The starting design is a 122-residue nanobody, modelled with its CDR2 loop against a strand and a helix of the target and its CDR3 loop reaching across two helices. The target is an LpdD-like chaperone-like domain-containing protein from Ligilactobacillus.

Target: MEQREFSVTLADYTITLTALQLGRDLFVSITGGDVPHIGTLTSYAKEGVLSLQQFPSHSGRVHKDNVLAERVLTTIKPYLQGNCVLTAGVHVDGITKEQIQASFTMVDQLAEKLAQWLKTEQIMTPLPQYKKS

Starting nanobody: QVQLVETGGGLVQAGGSLRLSCAASGNTSGIIEMGWYRQAPGKQRELVAAITIYGFIKYADSVQGRFTISRDNAKNAVYLQMNSLTPEDTAVYFCNADVLDLDSPDYFVDYWGQGTQVTVSS

Modelled complex:
Amino acid sequence: MEQREFSVTLADYTITLTALQLGRDLFVSITGGDVPHIGTLTSYAKEGVLSLQQFPSHSGRVHKDNVLAERVLTTIKPYLQGNCVLTAGVHVDGITKEQIQASFTMVDQLAEKLAQWLKTEQIMTPLPQYKKS
Amino acid sequence: QVQLVETGGGLVQAGGSLRLSCAASGNTSGIIEMGWYRQAPGKQRELVAAITIYGFIKYADSVQGRFTISRDNAKNAVYLQMNSLTPEDTAVYFCNADVLDLDSPDYFVDYWGQGTQVTVSS
């Protein structure tokens, strides 16, 4: 079981991506800002099935952190060997236009770091060769 | 700046199927999600199904397994296949687009179609 953590700071706040490799499957947590939380759950299942769940906030609005998770998943999807589950919860009190723009930049950078790590794992750990029964 | 046009509504018997279509036009570059909401008389508008530009899907519990949403990115269109319809599905169905607009007060703006009536007879 391998684990990595990446962080990027821009526009006075930090987004952190933690990845846990569970055999061929990947668990990813994206958090940042003033109050880390789980706002959304995004998944990629075998054969390309994609699903999204958004949790309600205390204000009654649903979280849109899935936009960040979906950008990450889109970048890493070519390198996934199995299922992937991503949680996202980024909250900045009084978030500005600049900070919203920065969130896309930060998660794109985090996605590239994660993709590079996954590429290295593919080279070092090729898919098993199974005998047909 | 986004216009949404629904088609495919109508009258159908219980157990039947309908397919709704919605085409988006105008400044579509900011669309992050499209979907279907419905409103029965005297009730609030409720989510039926939505699909993001990256293909992630959510469904209302009441339609899970019966309805299928899909998107054609080349046509800027979204579709709702409705199977095993019941009278409780009778409503006006509205196409929605959620658009990222950094110049808006809340950074996200919803656009709505005019709606298409779906009536399921018993």

All structures and binding outcomes here are computed predictions, not experimental measurements. Numbering runs sequentially along each chain, without an antibody scheme. Every mutation is in the binder, and each variant is made from and compared with the baseline, the best design so far.

Q: Binder Asp103, in CDR3, forms a salt bridge with target Lys97. What happens to binding in the p.Asp103Asn variant?

A: It likely stays put, and the baseline is unchanged. Asn103 hydrogen-bonds to target Lys97, suggesting that a neutral polar partner can serve here. Elsewhere, binder Ile57 loses its backbone hydrogen bond with target Leu52.

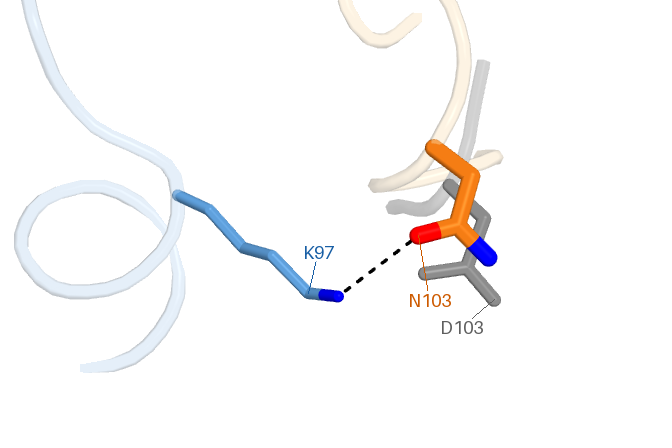
The p.Asp103Asn site, with the old side chain in gray, the new one in orange and target Lys97 in blue. These views use one predicted model apiece and draw its polar contacts as dashes; the description keeps to bonds found in a majority of the models.

Q: In CDR2, Thr52 hydrogen-bonds to target Glu70, Tyr54 rests against target Glu70 and Arg71, and Gly55 grazes target Leu50. What happens to binding when the binder carries p.Thr52Leu, p.Tyr54Arg and p.Gly55Arg?

A: Binding probably deteriorates, so the baseline stays. No reliable pose emerges. Losing a hydroxyl or adding positive charge near target Arg71 could be responsible, but the three effects cannot be separated.

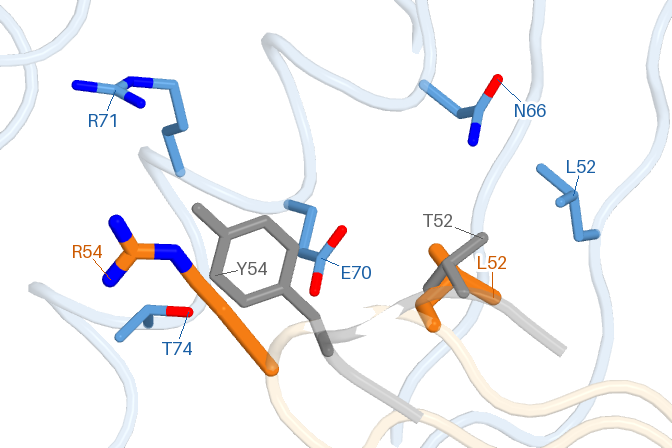
Mutations p.Tyr54Arg and p.Thr52Leu near target Leu52, Glu70 and Arg71.

Q: Leu100, in CDR3, leans on target Phe104. Is p.Leu100Trp likely to hurt the interaction?

A: Yes, it likely does, and leucine is retained. The variant cannot be placed with confidence; the indole may be too bulky for this hydrophobic contact.

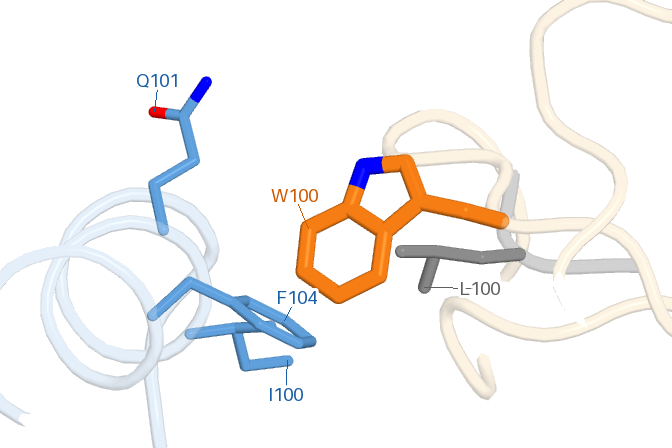
Mutation p.Leu100Trp beside target Ile100, Gln101 and Phe104.

Q: Does p.Asp103Gly, which replaces the salt-bridge partner of target Lys97, reduce affinity?

A: Yes, predicted affinity decreases, and aspartate stays. The pose is uncertain. Unlike asparagine, glycine offers the lysine no side chain to bond with, and it may also loosen the loop.

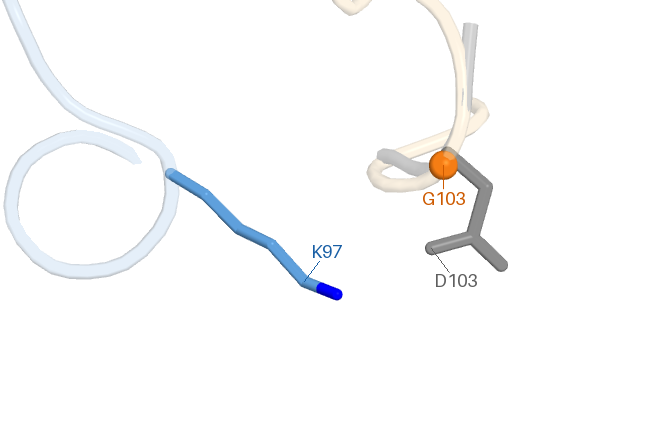
Mutation p.Asp103Gly with target Lys97.

Q: Leu102, in CDR3, nestles among target Lys97, Ile100 and Gln101. Is p.Leu102Trp harmful or helpful?

A: Harmful, by prediction, so it is dropped. No convincing arrangement is found, perhaps because this patch of helix cannot accommodate a large ring system.

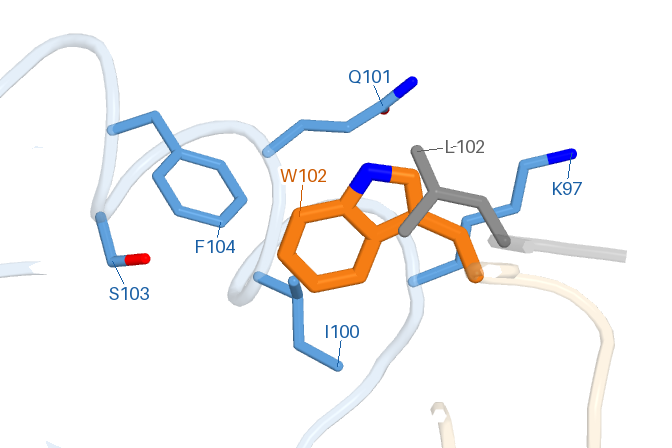
The p.Leu102Trp variant overlaid on the earlier pose, near target Lys97, Ile100 and Gln101.

Q: Binder Tyr54 lies against target Glu70 and Arg71. What happens to binding in the p.Tyr54His variant?

A: It likely goes up, and this becomes the baseline. His54 both touches and hydrogen-bonds to target Glu70, while binder Ile57 gains a backbone hydrogen bond with target Leu50. The smaller polar ring may let CDR2 settle more snugly.

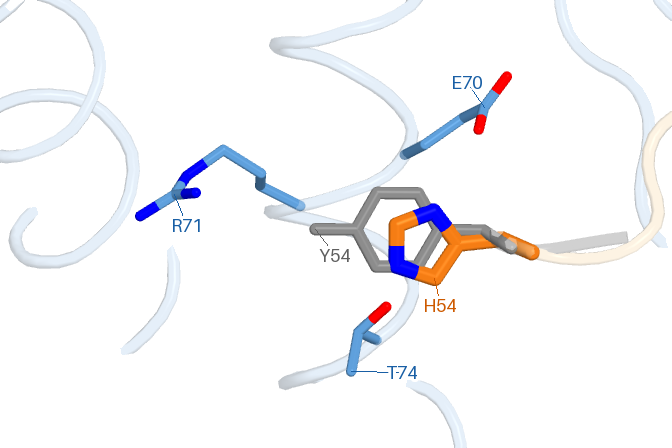
Mutation p.Tyr54His beside target Glu70, Arg71 and Thr74.

Q: Binder Leu102 contacts target Lys97, Ile100 and Gln101. What happens to binding when the binder carries p.Leu102Val?

A: Binding probably deteriorates, so leucine remains. Val102 reaches only target Lys97. With valine apparently too short and tryptophan too large, the site seems selective for size.

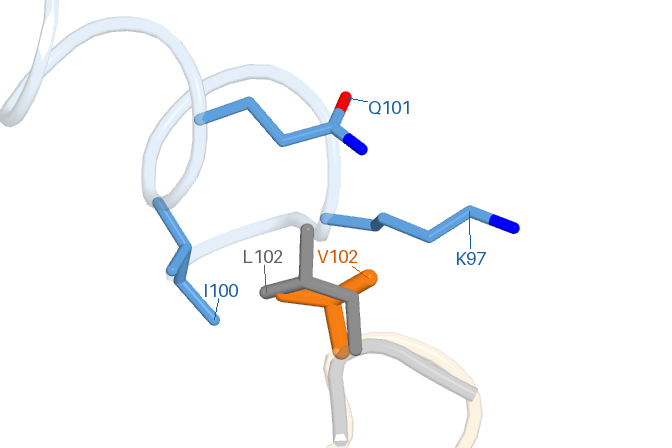
Mutation p.Leu102Val with target Lys97, Ile100 and Gln101.

Q: Ile32, in CDR1, only brushes target Val67. Is p.Ile32Tyr likely to hurt the interaction?

A: No, it is predicted to help, and it joins the baseline. Tyr32 lies against target Val67 and Glu70 and hydrogen-bonds to the glutamate. Its longer reach and hydroxyl seem to outweigh the loss of hydrogen bonds from binder His54 to target Glu70 and from binder Tyr107 to the backbone of target Lys97.

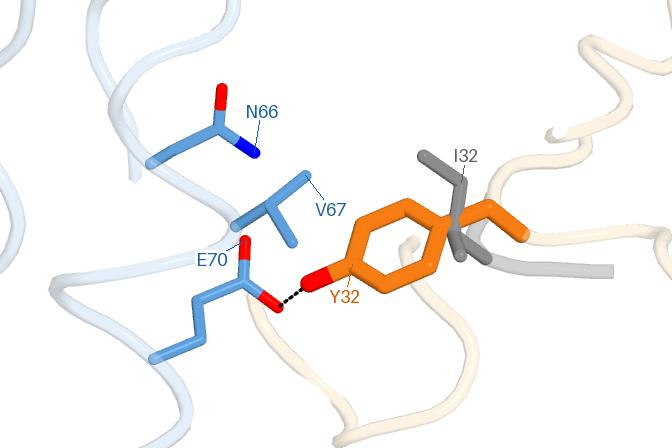
Mutation p.Ile32Tyr near target Asn66, Val67 and Glu70.

Q: Binder Thr52 hydrogen-bonds to target Glu70; Leu102 sits among target Lys97, Ile100 and Gln101; and Asp106, in CDR3, skims target Arg61. Do p.Thr52Val, p.Leu102Gln and p.Asp106Glu together make a stronger binder or a weaker one?

A: A far weaker one, as modelled, and none is kept. No dependable pose results. Removing threonine's hydroxyl and making position 102 polar are plausible causes, though neither is isolated.

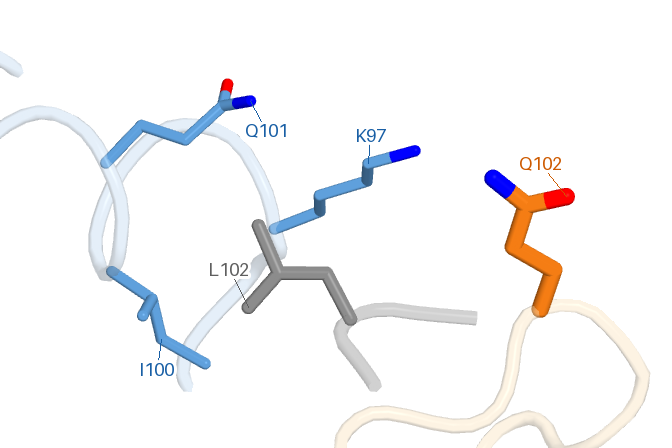
Mutation p.Leu102Gln, with the variant overlaid on the earlier pose beside target Lys97, Ile100 and Gln101.

Q: Lys58, in CDR2, touches target Leu52 and hydrogen-bonds to target Gln54. Does p.Lys58Arg reduce affinity?

A: Yes, computed affinity decreases, and the baseline holds. Arg58 keeps both interactions and also presses against target Gln54, so the contacts do not explain the decline.

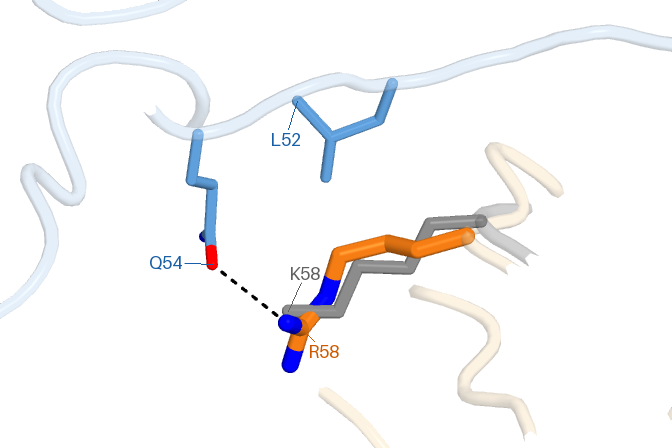
Mutation p.Lys58Arg with target Leu52 and Gln54.

Q: Binder Asp103 still pairs with target Lys97. On a baseline now carrying Tyr32 and His54, is p.Asp103Gly harmful or helpful?

A: Very harmful, the prediction says, and it is again discarded. The pose is unresolved. Gains in the other loops apparently cannot replace this polar contact.

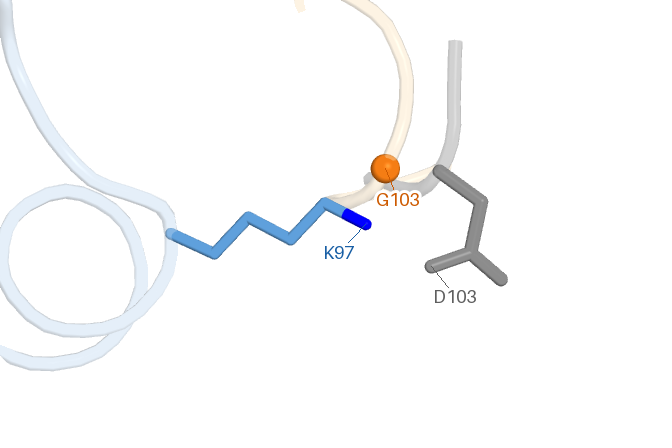
Mutation p.Asp103Gly beside target Lys97.

Q: What happens to binding in the p.Asp103Trp variant, which replaces that same partner of target Lys97?

A: It likely falls sharply, so Asp103 stays. There is no trustworthy pose, but bulk seems a poor substitute for a small group that accepts a hydrogen bond from lysine.

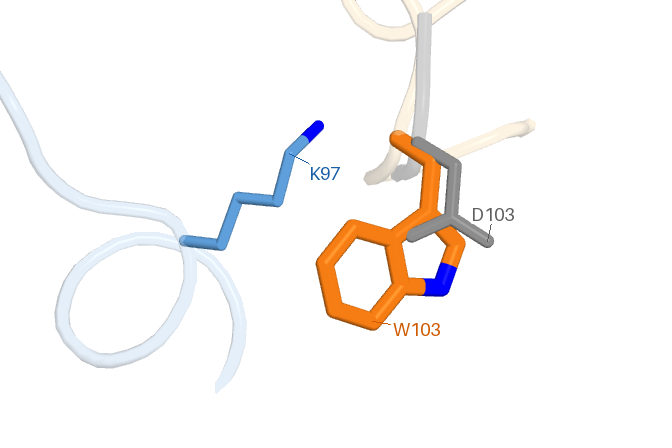
Mutation p.Asp103Trp beside target Lys97.

Q: Binder Lys58 contacts target Leu52 and Gln54; Asp98, in CDR3, forms a salt bridge with target Lys64; and Asp106 grazes target Arg61. What happens to binding with p.Lys58Arg, p.Asp98Tyr and p.Asp106Glu?

A: Binding probably improves, and all three enter the baseline. The pose shifts: Arg58 lies along target Leu50 and Leu52, Tyr98 trades the salt bridge for contact with target His63, and Glu106 scarcely reaches target Arg61. Binder Phe56 leaves target Thr42 and gains target Tyr44 and Thr74, binder Tyr59 meets target Val49, and binder Thr52 lets go of target Glu70.

Broader packing may repay the lost polar bonds. No single mutation can be credited, and since p.Lys58Arg alone fares worse, it is either offset by its companions or works differently in this pose.

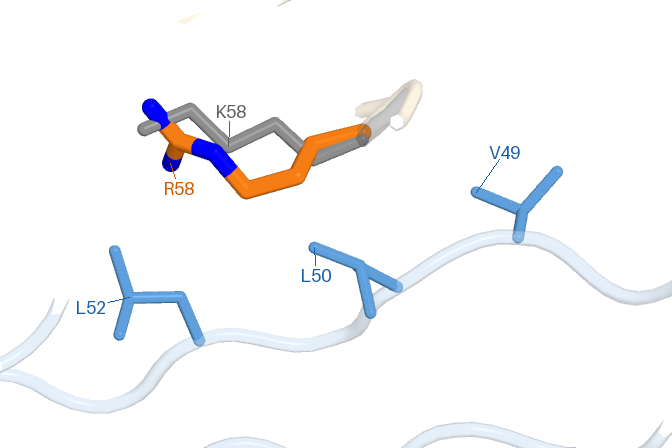
Mutation p.Lys58Arg near target Val49, Leu50 and Leu52, with the earlier binder overlaid on the variant's pose.

Q: Phe56, in CDR2, sits among target Tyr44, Leu50, Glu70, Leu73 and Thr74. Binder Tyr98 meets target His63, and binder Leu102 meets target Lys97, Ile100 and Gln101. Are p.Phe56Ile, p.Tyr98Arg and p.Leu102Thr likely to hurt the interaction?

A: Yes, they are expected to hurt it badly, and the baseline stands. The binder finds no reliable placement. Losing two aromatic rings and shortening position 102 may disrupt packing in both loops, though each mutation's share is unknown.

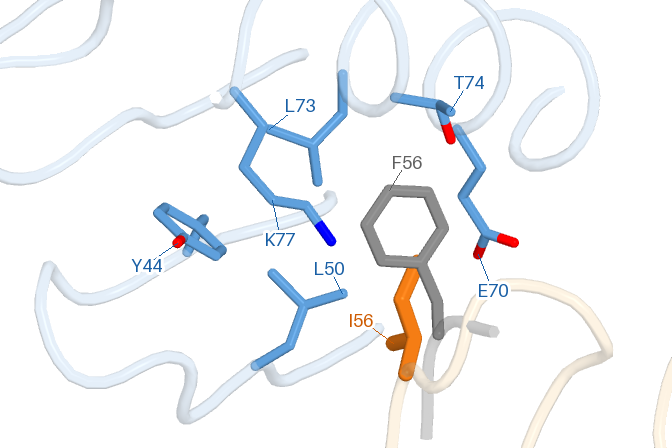
Mutation p.Phe56Ile among target Tyr44, Leu50, Glu70, Leu73 and Thr74.

Q: Binder Tyr32 rests on target Val67 and Glu70, hydrogen-bonding to the latter. Is the p.Tyr32Ser variant a stronger binder than the baseline, or a weaker one?

A: A much weaker one, by prediction, so tyrosine is kept. Ser32 hardly reaches target Val67 and loses target Glu70. A hydroxyl seems insufficient without the ring that packs and carries it outward.

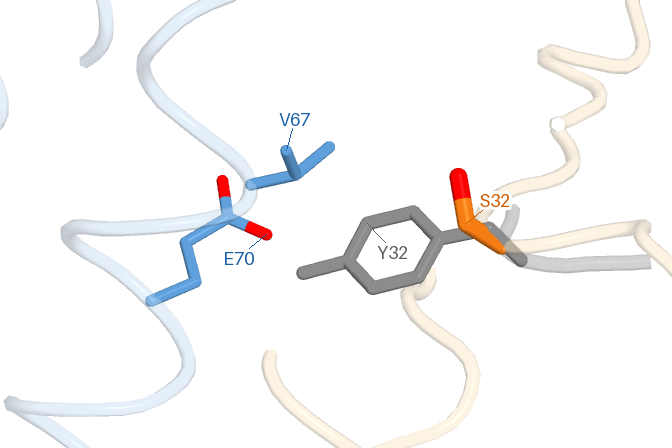
Mutation p.Tyr32Ser with target Val67 and Glu70.

Q: Binder His54 now only brushes target Arg71 and Thr74. Does p.His54Lys reduce affinity?

A: Yes, predicted affinity drops steeply, and histidine remains. The pose is uncertain, but repulsion from target Arg71 is plausible and would also fit the earlier variant with arginine here.

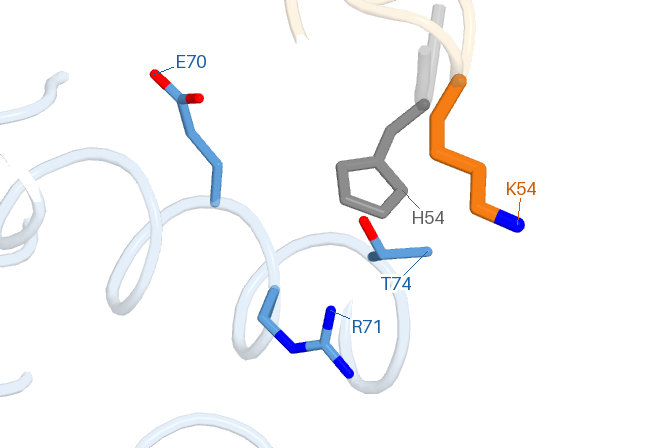
The p.His54Lys variant overlaid on the earlier pose, near target Glu70, Arg71 and Thr74.

The best design overall carries p.Ile32Tyr, p.Tyr54His, p.Lys58Arg, p.Asp98Tyr and p.Asp106Glu. It is predicted to bind far better than the starting nanobody, with a confidently modelled interface.

Final nanobody: QVQLVETGGGLVQAGGSLRLSCAASGNTSGIYEMGWYRQAPGKQRELVAAITIHGFIRYADSVQGRFTISRDNAKNAVYLQMNSLTPEDTAVYFCNAYVLDLDSPEYFVDYWGQGTQVTVSS

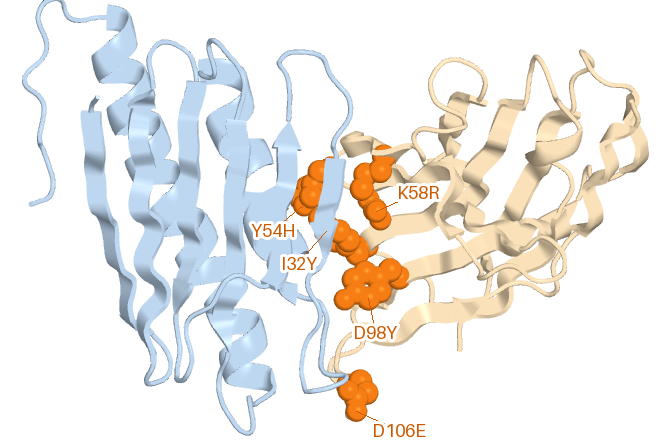
The final complex, with the target in pale blue, the binder in pale orange and side chains that differ from the start as orange spheres.

Against this target, the predictions favor aromatic packing around the helix bearing target Glu70. Binder Tyr32 supplies both a ring and a hydrogen bond, while binder Phe56 occupies the largely hydrophobic patch alongside. Binder Ile57, Arg58 and Tyr59 engage target Val49, Leu50 and Leu52 through backbone bonding and packing, although Arg58 is favored only in combination with binder Tyr98 and Glu106.

In CDR3, the predictions favor leucines at 100 and 102 and a small hydrogen-bond acceptor at 103 facing target Lys97: aspartate, or asparagine as tried on the starting design. The binder's aromatic Tyr98, Tyr107 and Phe108 extend this surface. The changes to avoid are tryptophan at binder positions 100, 102 or 103, glycine at 103, shorter side chains at 32 or 102, and probably positive charge at 54, where histidine fares best.